The target is a bacterial antibiotic biosynthesis monooxygenase, or possibly one domain of it. Its site is a largely hydrophobic pocket between helices and strands, bordered by a loop and the strand that follows it.

Target sequence: MNAHKVIIAGWFTVDPSKRDEVVKAHEDLVKRARQTPGCLDLAITADPVDPARINNFEFWQSEEDLQSFRAVANPPKQITPMLRVEMLKHEIDKSGPPF

The starting binder is an antibody Fv: VH: EVQLVESGGGLVQPGGSLRLSCAASGFTFSNYQMNWVRQAPGKGLEWVGEILTYRGKETTHYAESVKGRFTISRDDSKNSLYLQMNSLKTEDTAVYYCARGPEMTDEGISESQGMDPWGQGTTVTVSS VL: DIVMTQTPLSLSVTPGQPASISCKSSQSLRRGWLFDALNWVLQKPGQSPQRLIYEASFRASGVPDRFSGSGSGTDFTLKISRVEAEDVGVYYCMQTRELPTFGQGTKLEIK

All structures and effects on binding here are computed estimates, plausible but unmeasured. Numbering runs sequentially along each chain. Binder residues and mutations are marked VH or VL, and unmarked residues belong to the target.

At the start, VL W33 in CDR-L1 sits in the pocket among L29, I44, F69, R70 and A73 and hydrogen-bonds to E58. In CDR-L2, VL E55 and VL F58 lie along the Q78–M82 loop. CDR-H3 makes backbone hydrogen bonds at the adjoining strand, where VH E103 forms a salt bridge with R84 and VH R55, from CDR-H2, forms one with E86.

Against the target, the VL W33→V/Y54→F/F58→A variant is predicted to perform far worse than the starting design. Valine still meets L29, E58 and F69 but loses the rest of the pocket and the hydrogen bond. Alanine gives up the loop, and framework residue VL F54 lies against V85 instead of P81 as the binder changes pose. Removing two large rings is the likely cause, though the mutations cannot be separated.

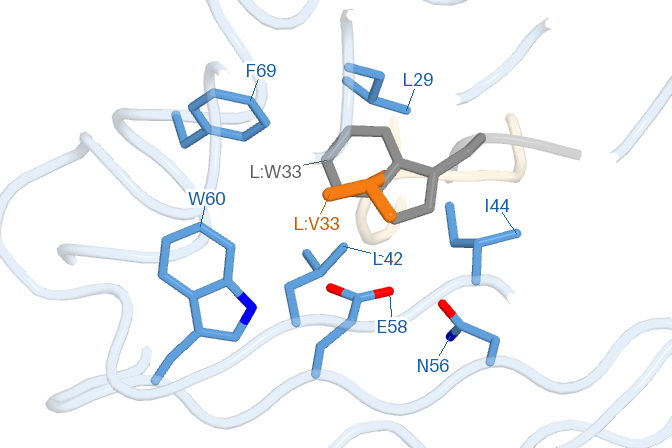
VL W33→V among target L29, I44, E58 and F69, with the old side chain gray, the new one orange and target residues blue. The close-ups each come from a single predicted structure, whose polar contacts are dashed; the text goes by what most predictions agree on, which may be fewer bonds.

VH G108→D with VL L34→N/E55→Q leaves predicted binding basically where it was. VL N34 keeps the contacts with F12 and M82 and adds a hydrogen bond to H26. VL Q55 preserves the bonds to Q78 and the M82 backbone, suggesting that they need no charge. VH D108, however, trades a backbone bond to R84 for a place near the like-charged E86. Gains and losses may cancel, and the starting design stays.

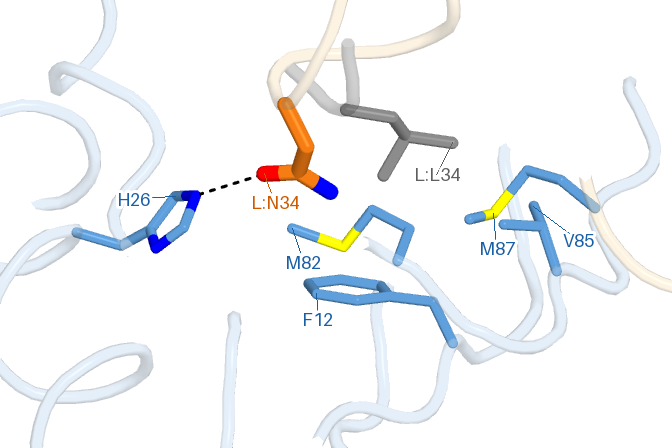
VL L34→N beside target F12, H26 and M82.

VH E103→I/E107→T with VL F58→L seems to diminish predicted affinity sharply. The mutations remove the acid that pairs with R84, another that only grazes W11 and R84, and the ring covering the loop. The variant cannot be placed reliably on the target, so losing the salt bridge and ring is only a plausible explanation.

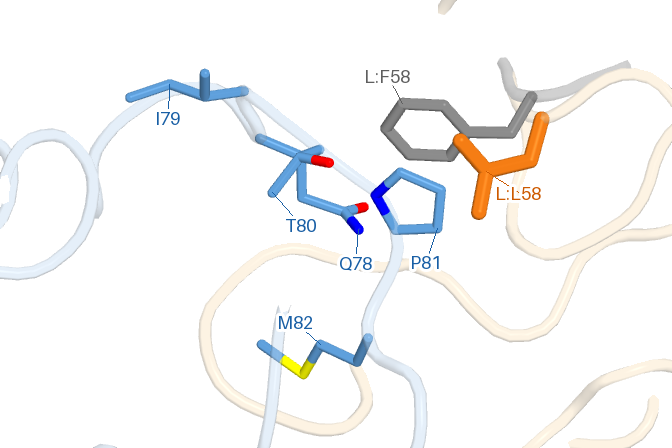
VL F58→L beside target Q78–M82, with the variant laid onto the earlier design's pose.

The variant combining VH E107→G and VL W33→L is predicted to perform far worse than the best design so far, still the starting one. Leucine retains only L29 and F69 from the pocket contacts and cannot hydrogen-bond to E58. CDR-H3 also loses its backbone bonds to R84 and V85, perhaps because glycine loosens the loop. An underfilled pocket and a less ordered loop could both contribute.

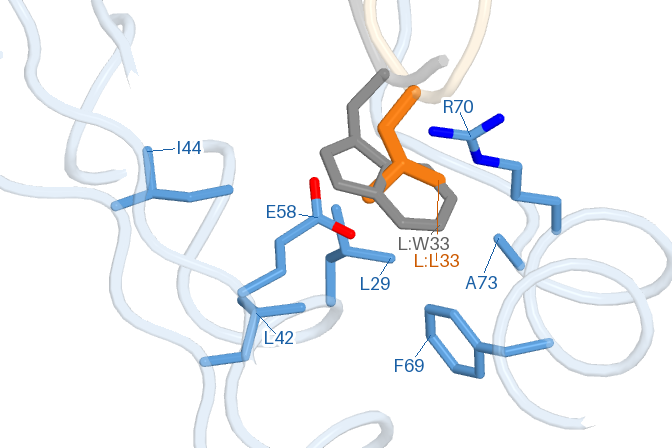
VL W33→L among target L29, I44, E58 and F69.

VH I109→Q/S112→Y with VL L34→F pushes modelled binding neither up nor down. VH Q109 keeps the bond to V85, as suits an interaction between backbones. The larger VL F34 retains F12 and M82 and reaches H26, I44 and N56, but VH Y112 loses serine's bond to the M82 backbone. The extra packing brings no net gain in this combination, and nothing is carried forward.

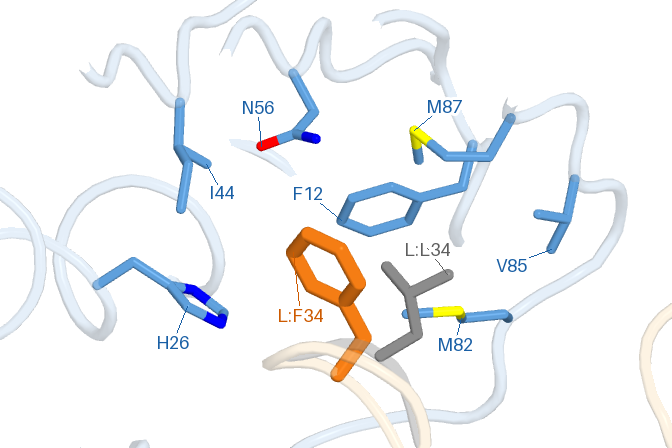
VL L34→F among target F12, H26, I44, N56 and M82.

VL D36→P/E55→R/F58→L appears to cut computed affinity severely. The pose changes: VL R55 loses glutamate's bonds to Q78 and M82 and merely brushes V85 and M87, while VL L58 rests on V85 instead of the loop. A long cation and a smaller hydrophobe probably fit that loop poorly. Proline, which makes no lasting contact, may also constrain CDR-L1.

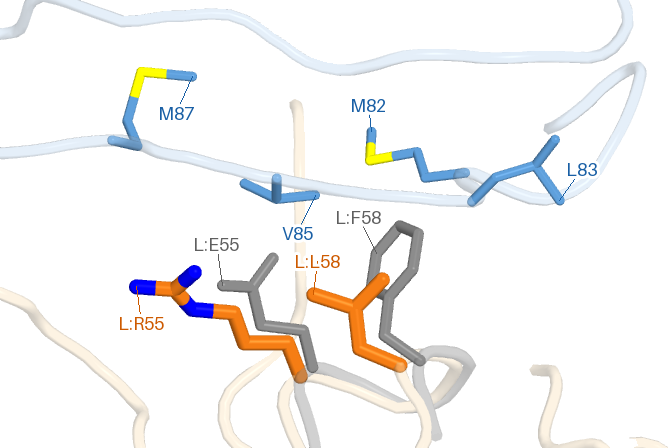
VL E55→R/F58→L near target M82, L83, V85 and M87, with the old binder laid onto the new pose.

Against the target, the VL R31→F/W33→F variant is predicted to perform better than the best design so far. Where arginine has no stable partner, VL F31 lies against the hydrophobic V85 and M87. VL F33 gives up the hydrogen bond to E58 but still fills much of the pocket, adding L42 and a backbone bond to H26. The gain plausibly comes from covering a new nonpolar patch while keeping a ring in the pocket. Both mutations are carried forward.

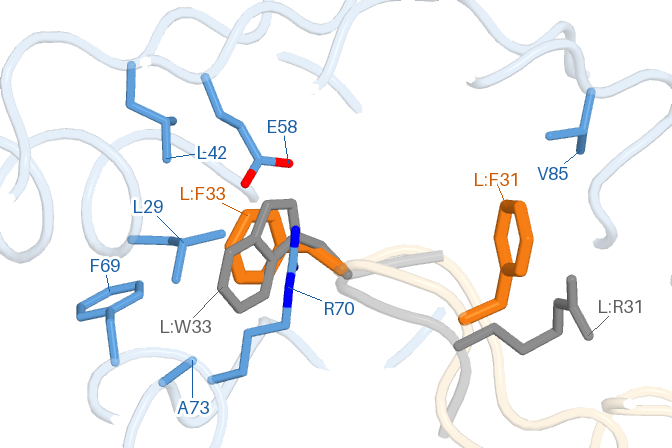
VL R31→F/W33→F with target L29, L42, E58, F69 and V85.

VH E111→Y/G114→I with VL R97→L pushes predicted binding upward. VH Y111 settles against V85, a surface better suited to a ring than to the unengaged glutamate it replaces. Nearby, VH S110 gains contact with R84, although VH S112 loses its bond to M82. Neither VH I114 nor VL L97 holds on to the target, so contacts do not explain any part they play. All three mutations are kept.

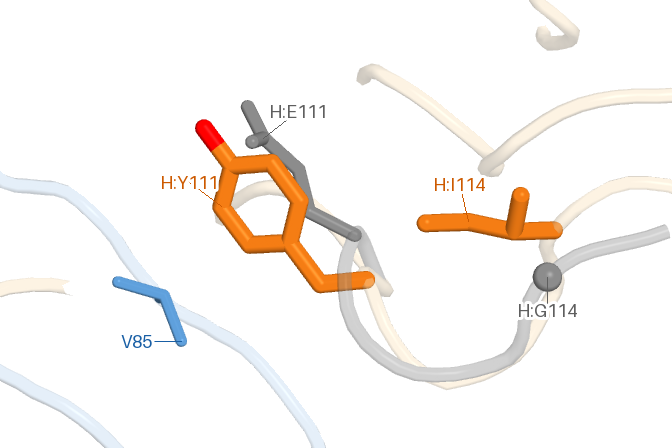
VH E111→Y/G114→I, shown with target V85.

VH L52→R/Y54→F with VL A37→M seems to enhance modelled affinity. Methionine reaches M82, which alanine does not, and VH Y111 now meets M82 too. CDR-H3 gains hydrogen bonds from VH T105 to R84 and from VH S110 to the L83 backbone. These additions apparently outweigh the losses, including the bond to E86 that goes with the tyrosine hydroxyl. VH R52 has no consistent contact, leaving its role unclear. This variant becomes the best design so far.

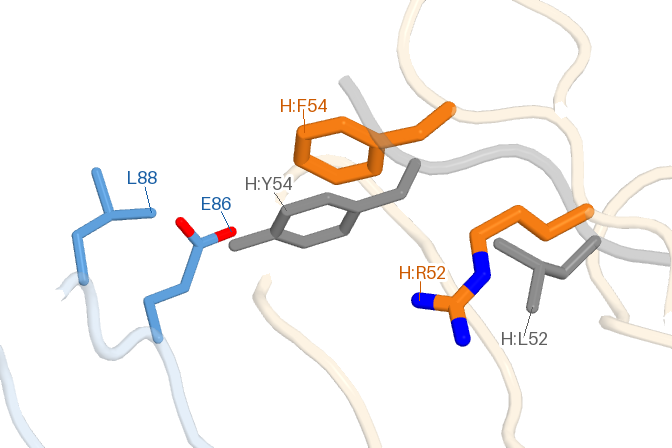
VH L52→R/Y54→F, shown with target E86 and L88.

The variant carrying VH I109→Y and VL D36→H/E55→M is expected to perform far worse than the best design so far. The first two mutations preserve their backbone bonds to V85 and Q78. VL M55 lies against P81 and M82 and has a backbone bond to Q78, but its side chain cannot replace glutamate's hydrogen bonds. That loss may matter, as may the disappearance of bonds from VL S28 and VL R30 to R70.

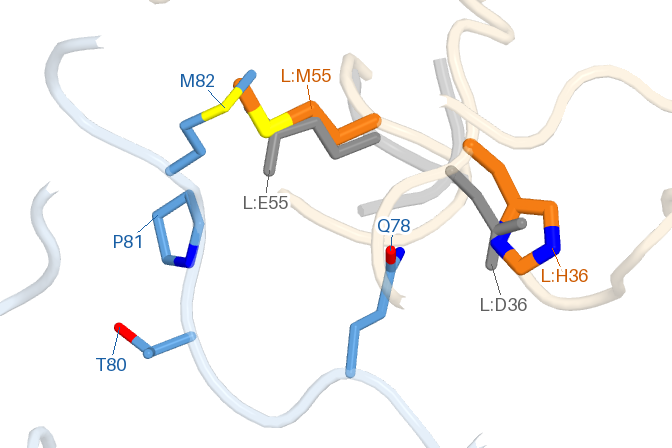
VL D36→H/E55→M beside target Q78, T80, P81 and M82.

Basically, VL L34→T/F58→M pushes predicted binding steeply downward. In the best design so far, VL L34 nestles among F12, H26, I44 and I54. The shorter threonine bonds to H26 and touches Q78 but abandons that packing, while VL F31 loses F12 and M87. VL M58 meets the same loop residues as the ring it replaces, so the contacts point more toward CDR-L1 as the cause.

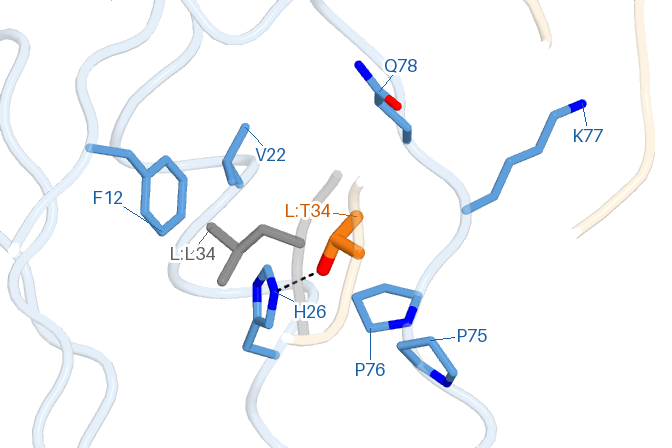
VL L34→T near target F12, H26 and Q78.

VL S28→K/L34→G seems to diminish computed affinity greatly. Lysine bonds to the A71 backbone in place of serine's backbone bond to R70. Glycine vacates leucine's hydrophobic niche and only skims P75, P76 and Q78. VL F31 also loses F12 and VL F33 loses W60, suggesting that leucine helps seat the neighbouring rings.

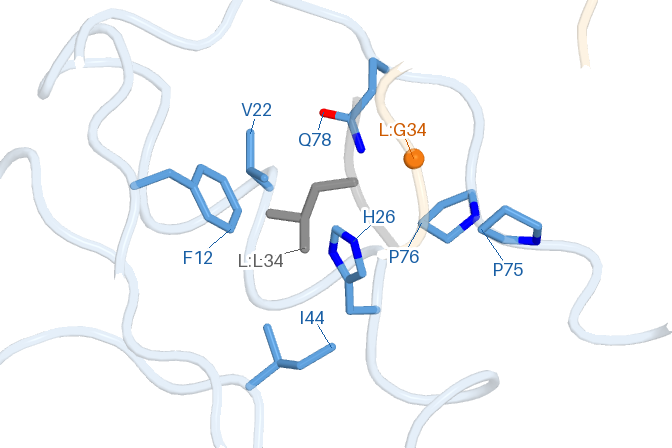
VL L34→G near target F12, H26, I44 and P76.

Against the target, the variant with VH M104→F/E107→G and VL F31→P is predicted to fare far worse than the best design so far. The VH positions have little or no contact before or after. Proline, by contrast, loses the ring's whole patch of F12, M82, V85 and M87, and the bonds from VL S28 and VL R30 to R70 go too. Lost packing and an altered CDR-L1 backbone are likely causes, though the glycine may contribute.

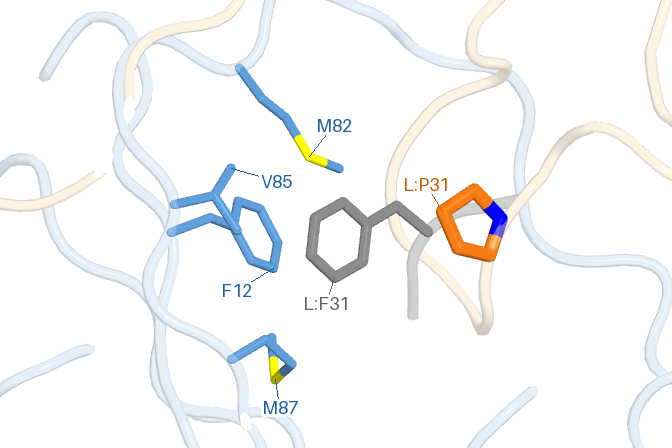
VL F31→P beside target F12, M82, V85 and M87.

VL F31→K/F33→W/M37→A moves modelled binding downward. Tryptophan fills the pocket and restores the hydrogen bond to E58, but lysine finds no lasting partner on the nonpolar patch, and alanine falls short of M82. The recovered bond apparently cannot make up for the hydrophobic contacts lost around it.

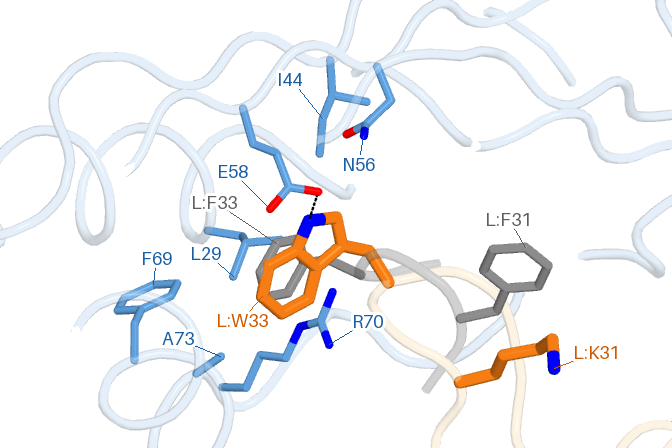
VL F31→K/F33→W, shown with target L29, I44, E58 and F69.

VH E107→Q/G108→S with VL F33→L seems to weaken predicted affinity by a wide margin. Leucine keeps the backbone bond to H26 but again packs against only L29 and F69. VH Q107 stays peripheral, and VH S108 loses glycine's backbone bond to R84. The result fits a pocket that needs an aromatic ring, although the disturbed CDR-H3 may share the cost.

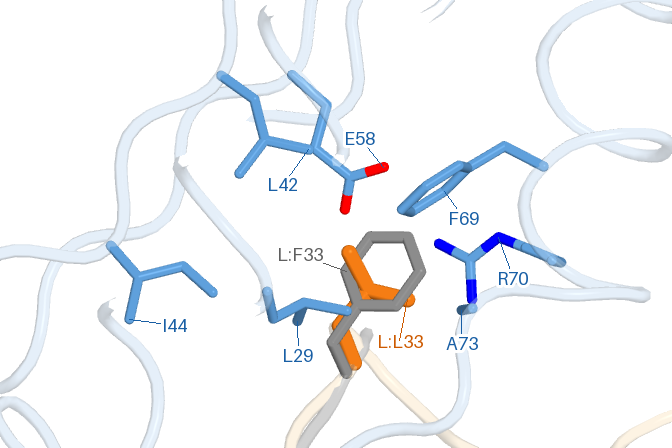
VL F33→L among target L29, L42, E58, F69 and R70.

The best design overall carries VH L52→R/Y54→F/E111→Y/G114→I and VL R31→F/W33→F/A37→M/R97→L. It is predicted to bind far better than the start, with a confidently modelled interface.

Final sequence: VH: EVQLVESGGGLVQPGGSLRLSCAASGFTFSNYQMNWVRQAPGKGLEWVGEIRTFRGKETTHYAESVKGRFTISRDDSKNSLYLQMNSLKTEDTAVYYCARGPEMTDEGISYSQIMDPWGQGTTVTVSS VL: DIVMTQTPLSLSVTPGQPASISCKSSQSLRFGFLFDMLNWVLQKPGQSPQRLIYEASFRASGVPDRFSGSGSGTDFTLKISRVEAEDVGVYYCMQTLELPTFGQGTKLEIK

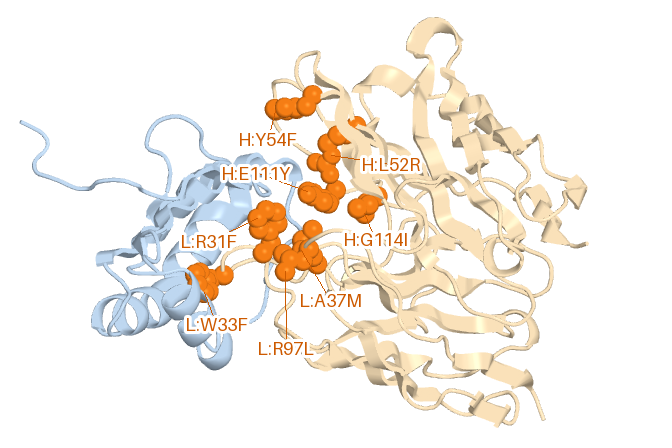
The final complex, with the target pale blue, the binder pale orange and side chains that differ from the start as orange spheres.

The predictions favor a hydrophobic CDR-L1 that fills the pocket and covers its rim. That means an aromatic ring at VL 33 against L29, F69 and their neighbours, phenylalanine at VL 31 over F12, M82, V85 and M87, and methionine at VL 37 reaching M82. Leucine suits VL 34, where asparagine and phenylalanine also appear tolerated in the starting background. Along the target loop, the preference is for glutamate, or possibly glutamine, at VL 55 and phenylalanine at VL 58. Along the strand, it is for intact backbone bonds at VH 108 and VH 109, tyrosine at VH 111, and the complementary charges of VH E103 and VH R55 facing R84 and E86.

The predictions disfavor valine or leucine at VL 33, proline or a cation at VL 31, threonine or glycine at VL 34, arginine or methionine at VL 55, and loss of the ring at VL 58. Every variant changes several positions, so each preference is an inference from combinations, with the aromatic ring at VL 33 among the best supported.